Interviewer: The target is the phosphocarrier protein HPr from Actinomycetota: MPERRVTIGSTVGLHARPASIFVKAAAASPVPVTIGRPGGGQVDARSILAVLALGARYGEEVVLRAEGDGADSVLEELASLLAQDLDADR

The starting antibody Fv, with its heavy (H:) and light (L:) chains each numbered sequentially, is: VH: QVQLVQSGAEVKKPGASVKVSCKAFGYTFTSYFIHWVRQAPGQGLEWVGWIIPTIGDTKYAQKFQGRVTMTRDTSISTAYMELSRLRSDDTAVYYCARLQYKNNKLTFDVWGQGTMVTVSS VL: DIQMTQSPSSVSASVGDRVTIACRASQDIRNNLNWYQQRPGKAPQLLIYAASNLQSGVPSRFSGSGSGTDFTLTINSLQPEDFATYYCQQSKFLPYTFGGGTKLEIK

In silico complex, binder last:
């Protein structure tokens, strides 16, 4: 199963706008995506509640997983998204 | 081959708008953010903003907020930057660049050839 | 915003010389630093990412080092095609910011 490790780049962590943007992009994906902590369980990346409950902080590593046609492209997009500071619009 | 191809040079008067296009070839357009960076003549590089091609969400540098609009058309793998209420100090080469996440780092690994926008009275 | 300061602003050198360019960030960016080469009339091209990693296709005479706030780009045995302007760029926090550039000229 393809996976990608990424360090959270948003200074507020995977909360609020960064979480919303991530879930929106995951929901637009042609394949299902899961996210979790290293060594932890994976949750549905299309569930805002599950993503918020994960509570990943700035500088913490997470693991993305996807399977199916286009999984590598989706993982590349979502990893790039998570690695950036998405809440810097203020 | 992977490349970004931009629209041609523009000459505009103060107060006008310009829309620059950036067409992607040789890769999956929706997999990478497109960033815009400009360079005034004889000057360094200045970040303008980004767009997420899959969902259309954008982020702009504060100095351009309210004057720049970034859009895309995923059916033709093309990103656009429109800058309005042009001033003479907007004269610059405008580049699109794709953001790559590789080996846990973010880079601008592919750049368009640049679009010269000249604003003169 | 993170200020990126490059020095020198220009350097005159001969083919075969060793050149070192410095870049300083106004705050800790760890190794989130990229180097770009820009030849006259051309777009920037990625040379080095994550402070020290060569982009594919970049000759081994280029090297980068540093972490935190102080970084260097070194070019060993300059070639004619290396006469260009070099930019550092931090990729840790938005807005991404670039150094002012270092123009490398033939002596």
């Amino acid at each position: 199963m393809p996976e990608r490790r990424v360090t959270i780049g948003s200074t507020v962590g995977l909360h609020a706008r960064p979480a919303s943007i991530f879930v929106k992009a995951a929901a637009a994906s042609p394949v299902p995506v899961t996210i979790g902590r290293p060594g932890g369980g994976q949750v549905d990346a299309r569930s805002i509640l599950a993503v918020l409950a994960l509570g990943a902080r700035y500088g913490e590593e997470v693991v993305l997983r996807a399977e199916g046609d286009g999984a590598d492209s989706v993982l590349e997009e979502l990893a790039s998204l998570l690695a950036q500071d998405l809440d810097a619009d203020r | 081959q992977v490349q970004l191809v931009q629209s041609g040079a523009e000459v505009k008067k103060p107060g006008a708008s310009v829309k620059v296009s950036c067409k992607a070839f040789g890769y999956t357009f929706t997999s990478y953010f497109i960033h815009w960076v400009r360079q005034a003549p004889g000057q360094g590089l200045e970040w303008v903003g980004w767009i997420i091609p899959t969902i259309g969400d954008t982020k702009y540098a504060q100095k351009f907020q309210g004057r720049v609009t970034m859009t895309r058309d995923t059916s033709i793998s093309t990103a656009y930057m429109e800058l309005s209420r042009l001033r003479s100090d907007d004269t610059a080469v405008y580049y699109c660049a794709r953001l790559q996440y590789k080996n846990n780092k973010l880079t601008f690994d592919v750049w368009g050839q640049g679009t010269m926008v000249t604003v003169s009275s | 915003d993170i200020q990126m300061t490059q020095s020198p602003s220009s350097v005159s050198a001969s083919v075969g010389d060793r050149v070192t360019i410095a870049c300083r960030a106004s705050q800790d960016i760890r190794n989130n630093l990229n180097w770009y080469q820009q030849r006259p009339g051309k777009a920037p091209q990625l040379l080095i990412y994550a402070a020290s990693n060569l982009q594919s296709g970049v000759p081994s005479r280029f090297s980068g080092s540093g972490s935190g706030t102080d970084f260097t780009l070194t070019i060993n045995s300059l070639q004619p095609e290396d006469f260009a302007t070099y930019y550092c760029q931090q990729s840790k926090f938005l807005p991404y910011t670039f150094g002012g550039g270092t123009k490398l000229e033939i002596k």

All structures and binding changes here are computed predictions, not experimental observations.

Say whether L:leucine 94 to isoleucine raises predicted binding.

Designer: It doesn't; predicted binding is about flat. In the third light-chain binding loop, either side chain only grazes the target's Asp85 and Ala88, so reshaping it probably matters little. We keep the starting design.

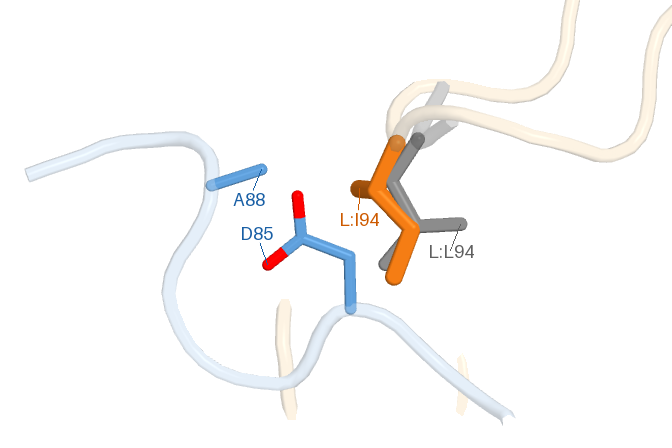
L:leucine 94 to isoleucine, with the old side chain gray, the new one orange, and target residues Asp85 and Ala88 blue. Dashes in these pictures mark polar contacts in a single prediction; the text goes by what most predictions agree on, which may be fewer bonds.

Interviewer: Does H:aspartate 57 to alanine strengthen the antibody's modelled hold on the target?

Designer: No, predicted binding gets far weaker. H:Asp57, in the second heavy-chain loop, forms a salt bridge with the target's Lys24, and the alanine variant has no reliably predicted binding position. Alanine offers lysine neither a charge nor a polar group, which may account for the loss.

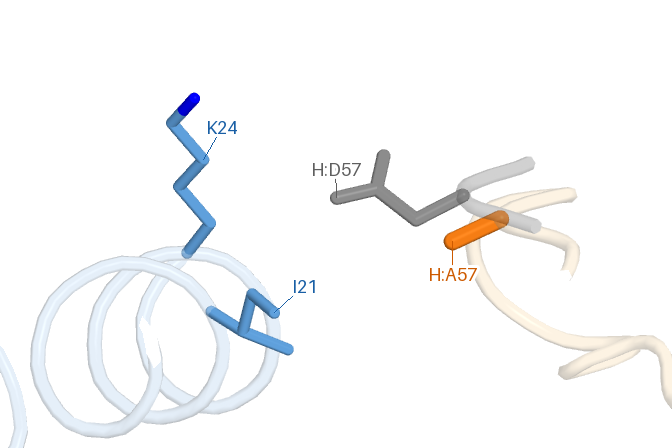
H:aspartate 57 to alanine, beside target residues Ile21 and Lys24.

Interviewer: Is the target expected to be bound less tightly after H:isoleucine 55 to leucine?

Designer: Yes, far less tightly, by the prediction. H:Ile55, in that same loop, rests against Lys24 and Ala25 on a target helix. With leucine, the arrangement of the complex becomes uncertain. The two side chains are similarly hydrophobic but branch at different carbons, so I infer that shape matters here.

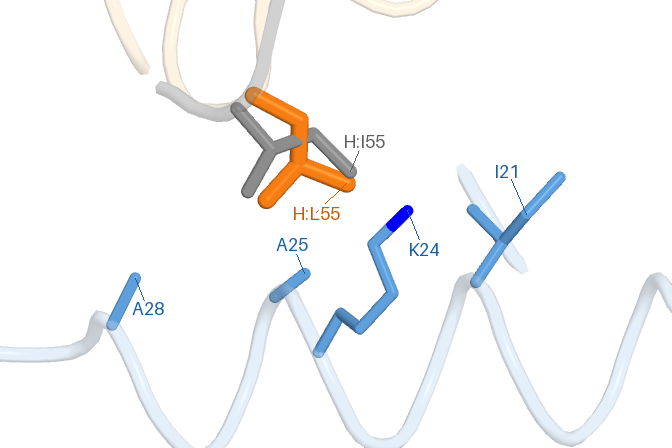
H:isoleucine 55 to leucine, with target residues Ile21, Lys24, Ala25 and Ala28.

Interviewer: Tell me whether H:isoleucine 55 to aspartate raises computed binding.

Designer: It doesn't; computed binding falls steeply, and no dependable docking emerges. Aspartate might seem a natural partner for the target's Lys24, but isoleucine offers that residue and Ala25 a nonpolar surface. A short, charged side chain probably fills the space poorly and is costly to strip of water.

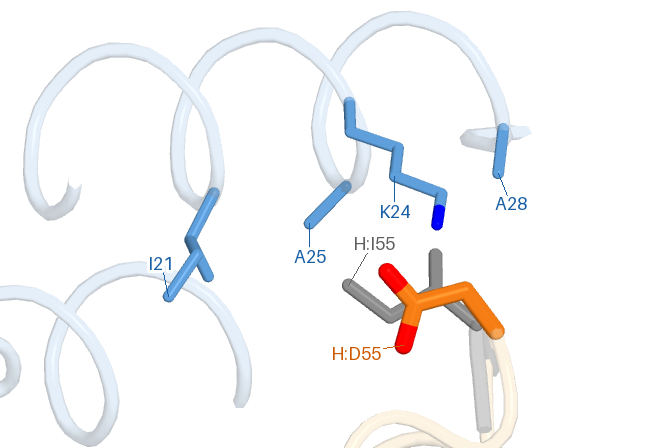
H:isoleucine 55 to aspartate, overlaid on the earlier design's pose, with target residues Lys24 and Ala25.

Interviewer: Does H:leucine 106 to methionine strengthen the predicted grip?

Designer: No, the predicted grip is much weaker. H:Leu106, in the third heavy-chain loop, lies against the target's Ala83 and Gln84. Methionine is longer and more flexible, and may fit that spot less snugly, though this variant's structure is too uncertain to show its contacts.

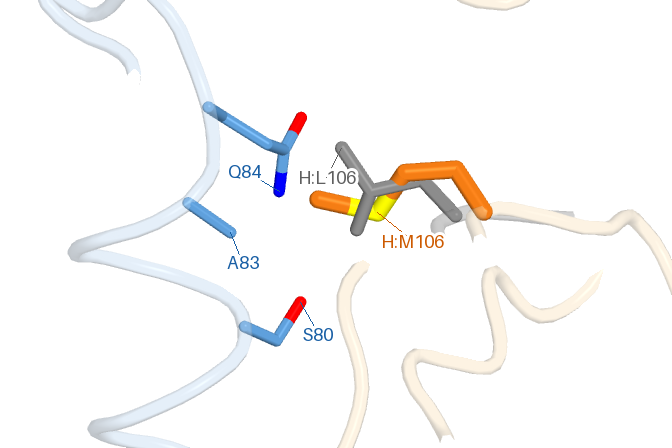
H:leucine 106 to methionine, near target residues Ser80, Ala83 and Gln84.

Interviewer: Will the modelled binding be looser after H:threonine 54 to valine?

Designer: Yes, far looser in the model, with no trustworthy placement of the antibody. H:Thr54, in the second heavy-chain loop, both touches and hydrogen-bonds to Glu77 on a target helix. Valine has nearly the same shape but puts a methyl in place of the hydroxyl, which points to the hydrogen bond as the important part.

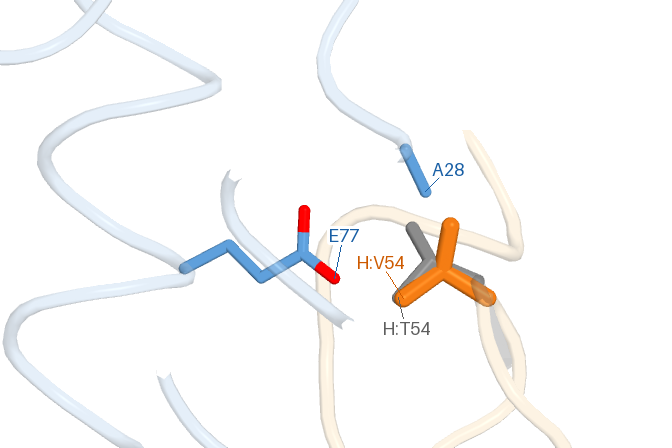
H:threonine 54 to valine, with target residues Ala28 and Glu77.

Interviewer: Say whether H:serine 31 to alanine raises predicted binding.

Designer: It does, and the predicted gain is large. H:Ser31, in the first heavy-chain loop, hydrogen-bonds to the backbone of the target's Ser73. Alanine instead nestles against Ser73, while its backbone forms a hydrogen bond with the backbone of the target's Glu77. Dropping the hydroxyl may let the loop settle better against the helix. This becomes the best design so far, and H:Ala31 is carried forward.

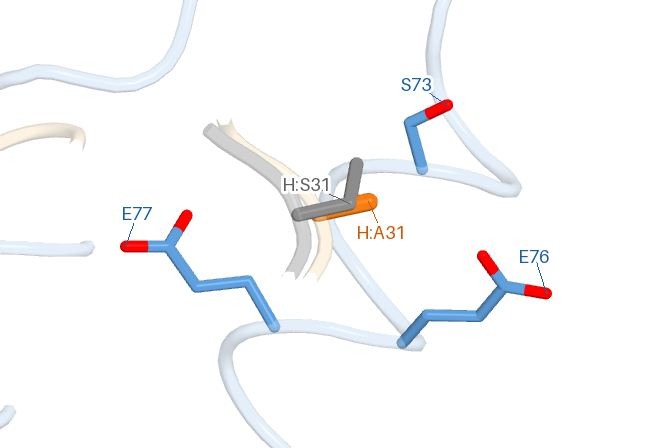
H:serine 31 to alanine, beside target residues Ser73, Glu76 and Glu77.

Interviewer: On that design, does H:asparagine 104 to isoleucine strengthen the modelled hold?

Designer: No, modelled binding gets far weaker. H:Asn104, in the third heavy-chain loop, only brushes Arg5 and Thr7 on a target strand, and with isoleucine the bound arrangement is unclear. Such light contacts don't explain so large a loss. Perhaps the loop's shape depends on asparagine, which tolerates backbone turns that isoleucine resists.

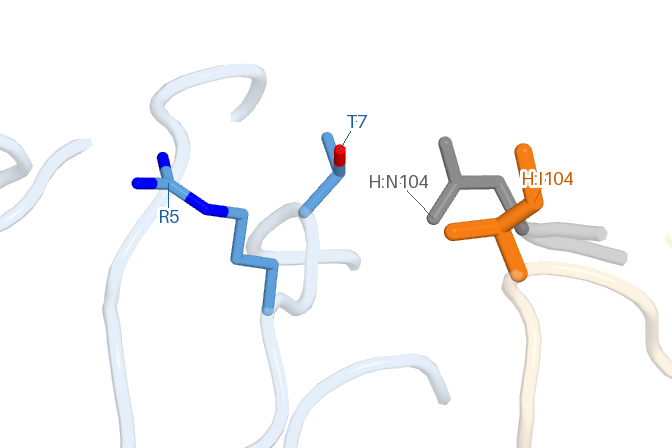
H:asparagine 104 to isoleucine, overlaid on the earlier design's pose, with target residues Arg5 and Thr7.

Interviewer: Is the target predicted to be held less tightly after L:tyrosine 96 to glutamine?

Designer: Yes, much less tightly in the prediction. L:Tyr96, in the third light-chain loop, hydrogen-bonds to the target's Gln84, whereas glutamine scarcely reaches it. Glutamine can make hydrogen bonds too, but it seems to lack the reach and rigidity to make this one.

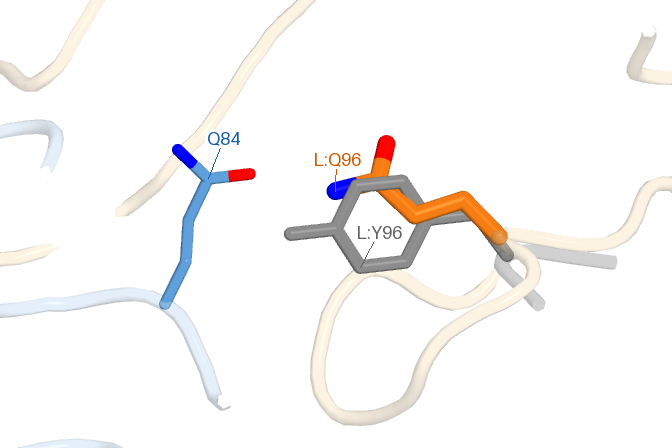
L:tyrosine 96 to glutamine, with target residue Gln84.

Interviewer: Tell me whether L:tyrosine 96 to leucine improves computed binding.

Designer: It doesn't; computed binding drops sharply, and the antibody can't be placed with confidence. Leucine keeps some hydrophobic bulk, but its side chain cannot hydrogen-bond to the target's Gln84. Both replacements suggest that this position benefits from a hydroxyl held out on a ring.

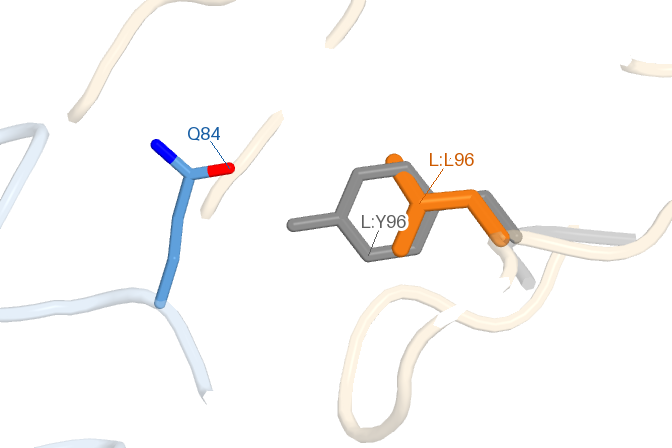
L:tyrosine 96 to leucine, with target residue Gln84.

Interviewer: Does H:aspartate 57 to threonine strengthen the predicted hold on HPr?

Designer: No, predicted binding stays roughly where it is. The salt bridge to the target's Lys24 gives way to a glancing contact, so the negative charge appears dispensable in this design. A small, neutral, polar residue seems to serve about as well. The best design so far keeps H:Asp57.

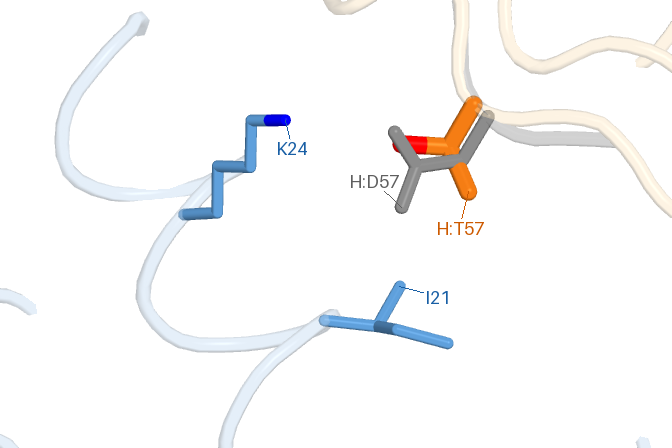
H:aspartate 57 to threonine, beside target residues Ile21 and Lys24.

Interviewer: Will the modelled complex be looser after H:tyrosine 32 to glycine?

Designer: Yes, it is predicted to be far looser. H:Tyr32, in the first heavy-chain loop, leans on the target's Glu76 and hydrogen-bonds to it, while glycine makes no lasting contact. New hydrogen bonds link H:Gln100 to Glu76 and the backbone of H:Tyr101 to the target's Ser80, but they evidently don't compensate. Removing the ring probably costs packing and makes the loop floppier.

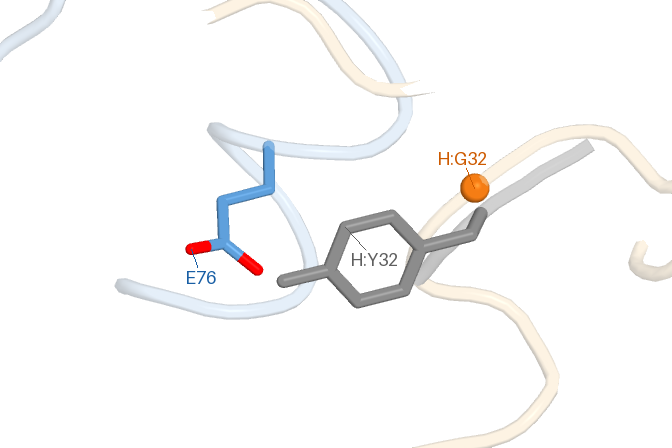
H:tyrosine 32 to glycine, with target residue Glu76.

Interviewer: With H:Ala31 now in place, say whether H:threonine 54 to valine raises predicted binding.

Designer: It doesn't; predicted binding again falls a long way, leaving no convincing bound structure. The same result in both backgrounds supports the idea that the target's Glu77 needs the threonine hydroxyl as a partner.

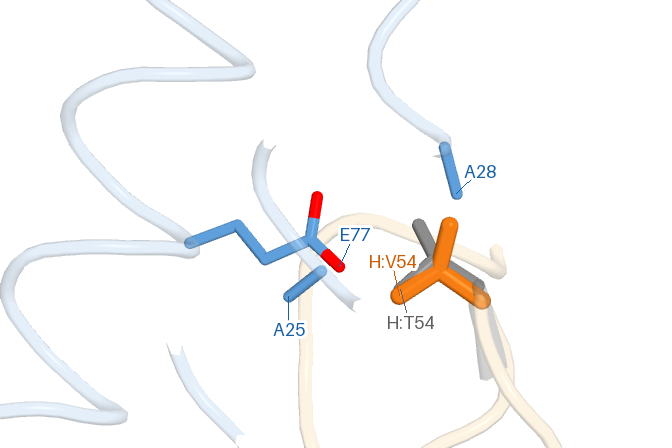
H:threonine 54 to valine, with target residues Ala25, Ala28 and Glu77.

Interviewer: Does H:isoleucine 55 to glutamate strengthen the computed grip?

Designer: No, computed binding gets far weaker, and how the partners meet is unresolved. Glutamate reaches farther than aspartate, yet any attraction to the target's Lys24 apparently can't replace isoleucine's packing against Lys24 and Ala25. Taken with the leucine variant, this suggests that both nonpolar character and exact shape count.

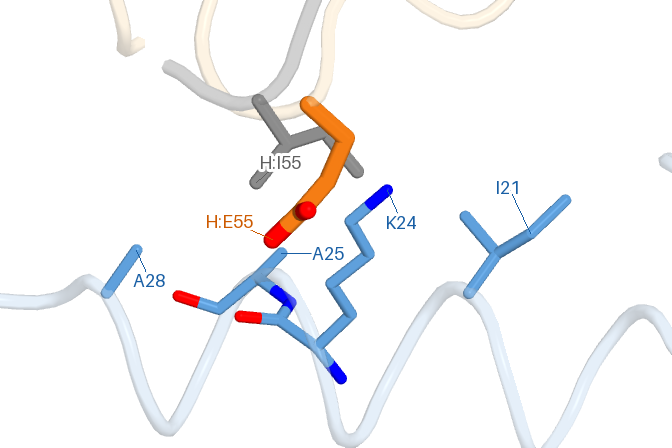
H:isoleucine 55 to glutamate, overlaid on the earlier design's pose, with target residues Lys24 and Ala25.

Interviewer: Is the target expected to be bound less tightly after H:aspartate 57 to alanine, this time alongside H:Ala31?

Designer: Yes, less tightly, though the predicted loss is milder than in the starting design. Alanine gives up the salt bridge to the target's Lys24 and keeps no stable contact. Elsewhere, the backbone of H:Thr58 gains a hydrogen bond to the target's Arg17, and H:Asn104 gains one to its Thr7, which may soften the loss. Since threonine is tolerated and alanine is costly, polarity may matter more than charge here.

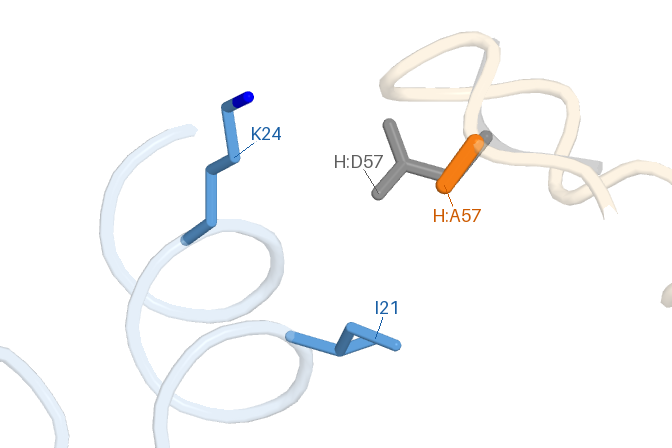
H:aspartate 57 to alanine, near target residues Ile21 and Lys24.

Interviewer: Say whether L:leucine 94 to arginine raises modelled binding.

Designer: It doesn't; modelled binding is far lower. Leucine only skims the target's Asp85 and Ala88. Arginine might seem suited to that acidic loop, but the variant yields no credible docking. The old contacts don't explain this, although a long, charged side chain may be hard to accommodate there.

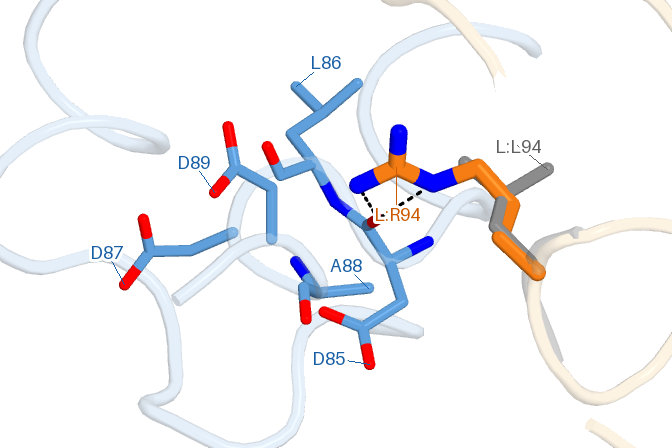
L:leucine 94 to arginine, with target residues Asp85, Leu86, Asp87, Ala88 and Asp89.

Interviewer: Does H:tyrosine 101 to phenylalanine strengthen the predicted hold on the target?

Designer: Yes, it strengthens predicted binding. H:Tyr101, in the third heavy-chain loop, sits against the target's Val6, Ala79, Ser80 and Ala83 and hydrogen-bonds to the backbone of its Thr7. Phenylalanine loses that bond and the Ser80 contact, keeps the other packing, and hydrogen-bonds through its own backbone to the target's Glu76.

Meanwhile, H:Asn104 comes to rest against the target's Val6 and hydrogen-bonds to both the backbone and side chain of Thr7, while H:Tyr32 loses its hydrogen bond to Glu76. My inference is that the plain ring suits this largely nonpolar patch and leaves Thr7 free for the asparagine. The mutation is kept.

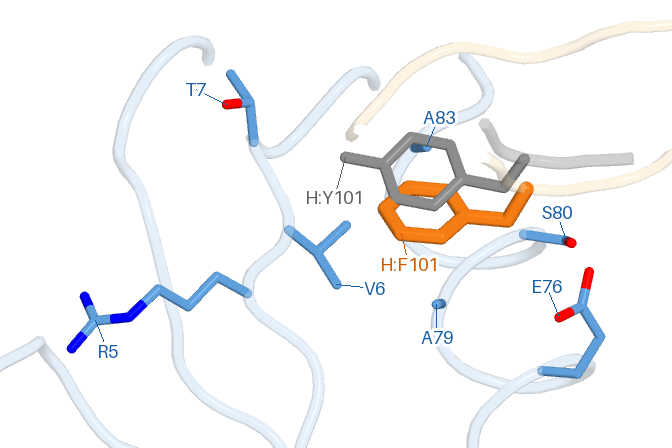
H:tyrosine 101 to phenylalanine, among target residues Val6, Thr7, Glu76, Ala79, Ser80 and Ala83.

Interviewer: Which design comes out best overall?

Designer: The one combining H:serine 31 to alanine with H:tyrosine 101 to phenylalanine. It is predicted to bind far better than the starting design, and its interface is modelled with confidence. Its sequence is: VH: QVQLVQSGAEVKKPGASVKVSCKAFGYTFTAYFIHWVRQAPGQGLEWVGWIIPTIGDTKYAQKFQGRVTMTRDTSISTAYMELSRLRSDDTAVYYCARLQFKNNKLTFDVWGQGTMVTVSS VL: DIQMTQSPSSVSASVGDRVTIACRASQDIRNNLNWYQQRPGKAPQLLIYAASNLQSGVPSRFSGSGSGTDFTLTINSLQPEDFATYYCQQSKFLPYTFGGGTKLEIK

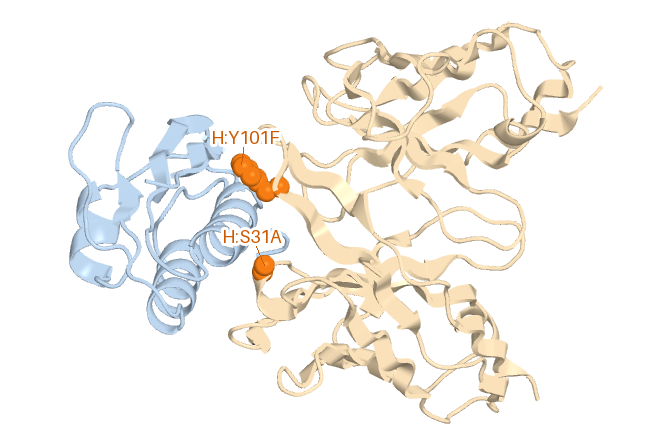
The whole final complex, with the target pale blue, the antibody pale orange, and the changed side chains H:Ala31 and H:Phe101 as orange spheres.

Interviewer: What does this target want from a binder?

Designer: The predictions favor an interface carried mostly by the heavy chain, with closely fitted nonpolar side chains. That means a small alanine at H:31 against the target's Ser73, isoleucine at H:55 against its Lys24 and Ala25, phenylalanine at H:101 over its Val6, Ala79 and Ala83, and leucine at H:106 against its Ser80, Ala83 and Gln84. The ring of H:Tyr32 also appears worth keeping against the target's Glu76.

They also favor well-placed polar groups: the hydroxyl of H:Thr54 for the target's Glu77, that of L:Tyr96 for its Gln84, and the amide of H:Asn104 for its Thr7. At H:57, either aspartate or threonine serves. H:Phe33, H:His35 and H:Leu99 help surround the target's Gln84, and H:Trp50 covers its Leu86, though no variant tests them.

The predictions argue against acidic residues at H:55, arginine at L:94, alanine at H:57, glycine at H:32, and nonpolar replacements for those hydrogen-bonding side chains. Even conservative swaps are costly at H:55 and H:106. Both predicted gains come from removing a hydroxyl that is already in a hydrogen-bonding position, while losing the one at H:54 does great harm, so each polar group is best judged by what can form in its place.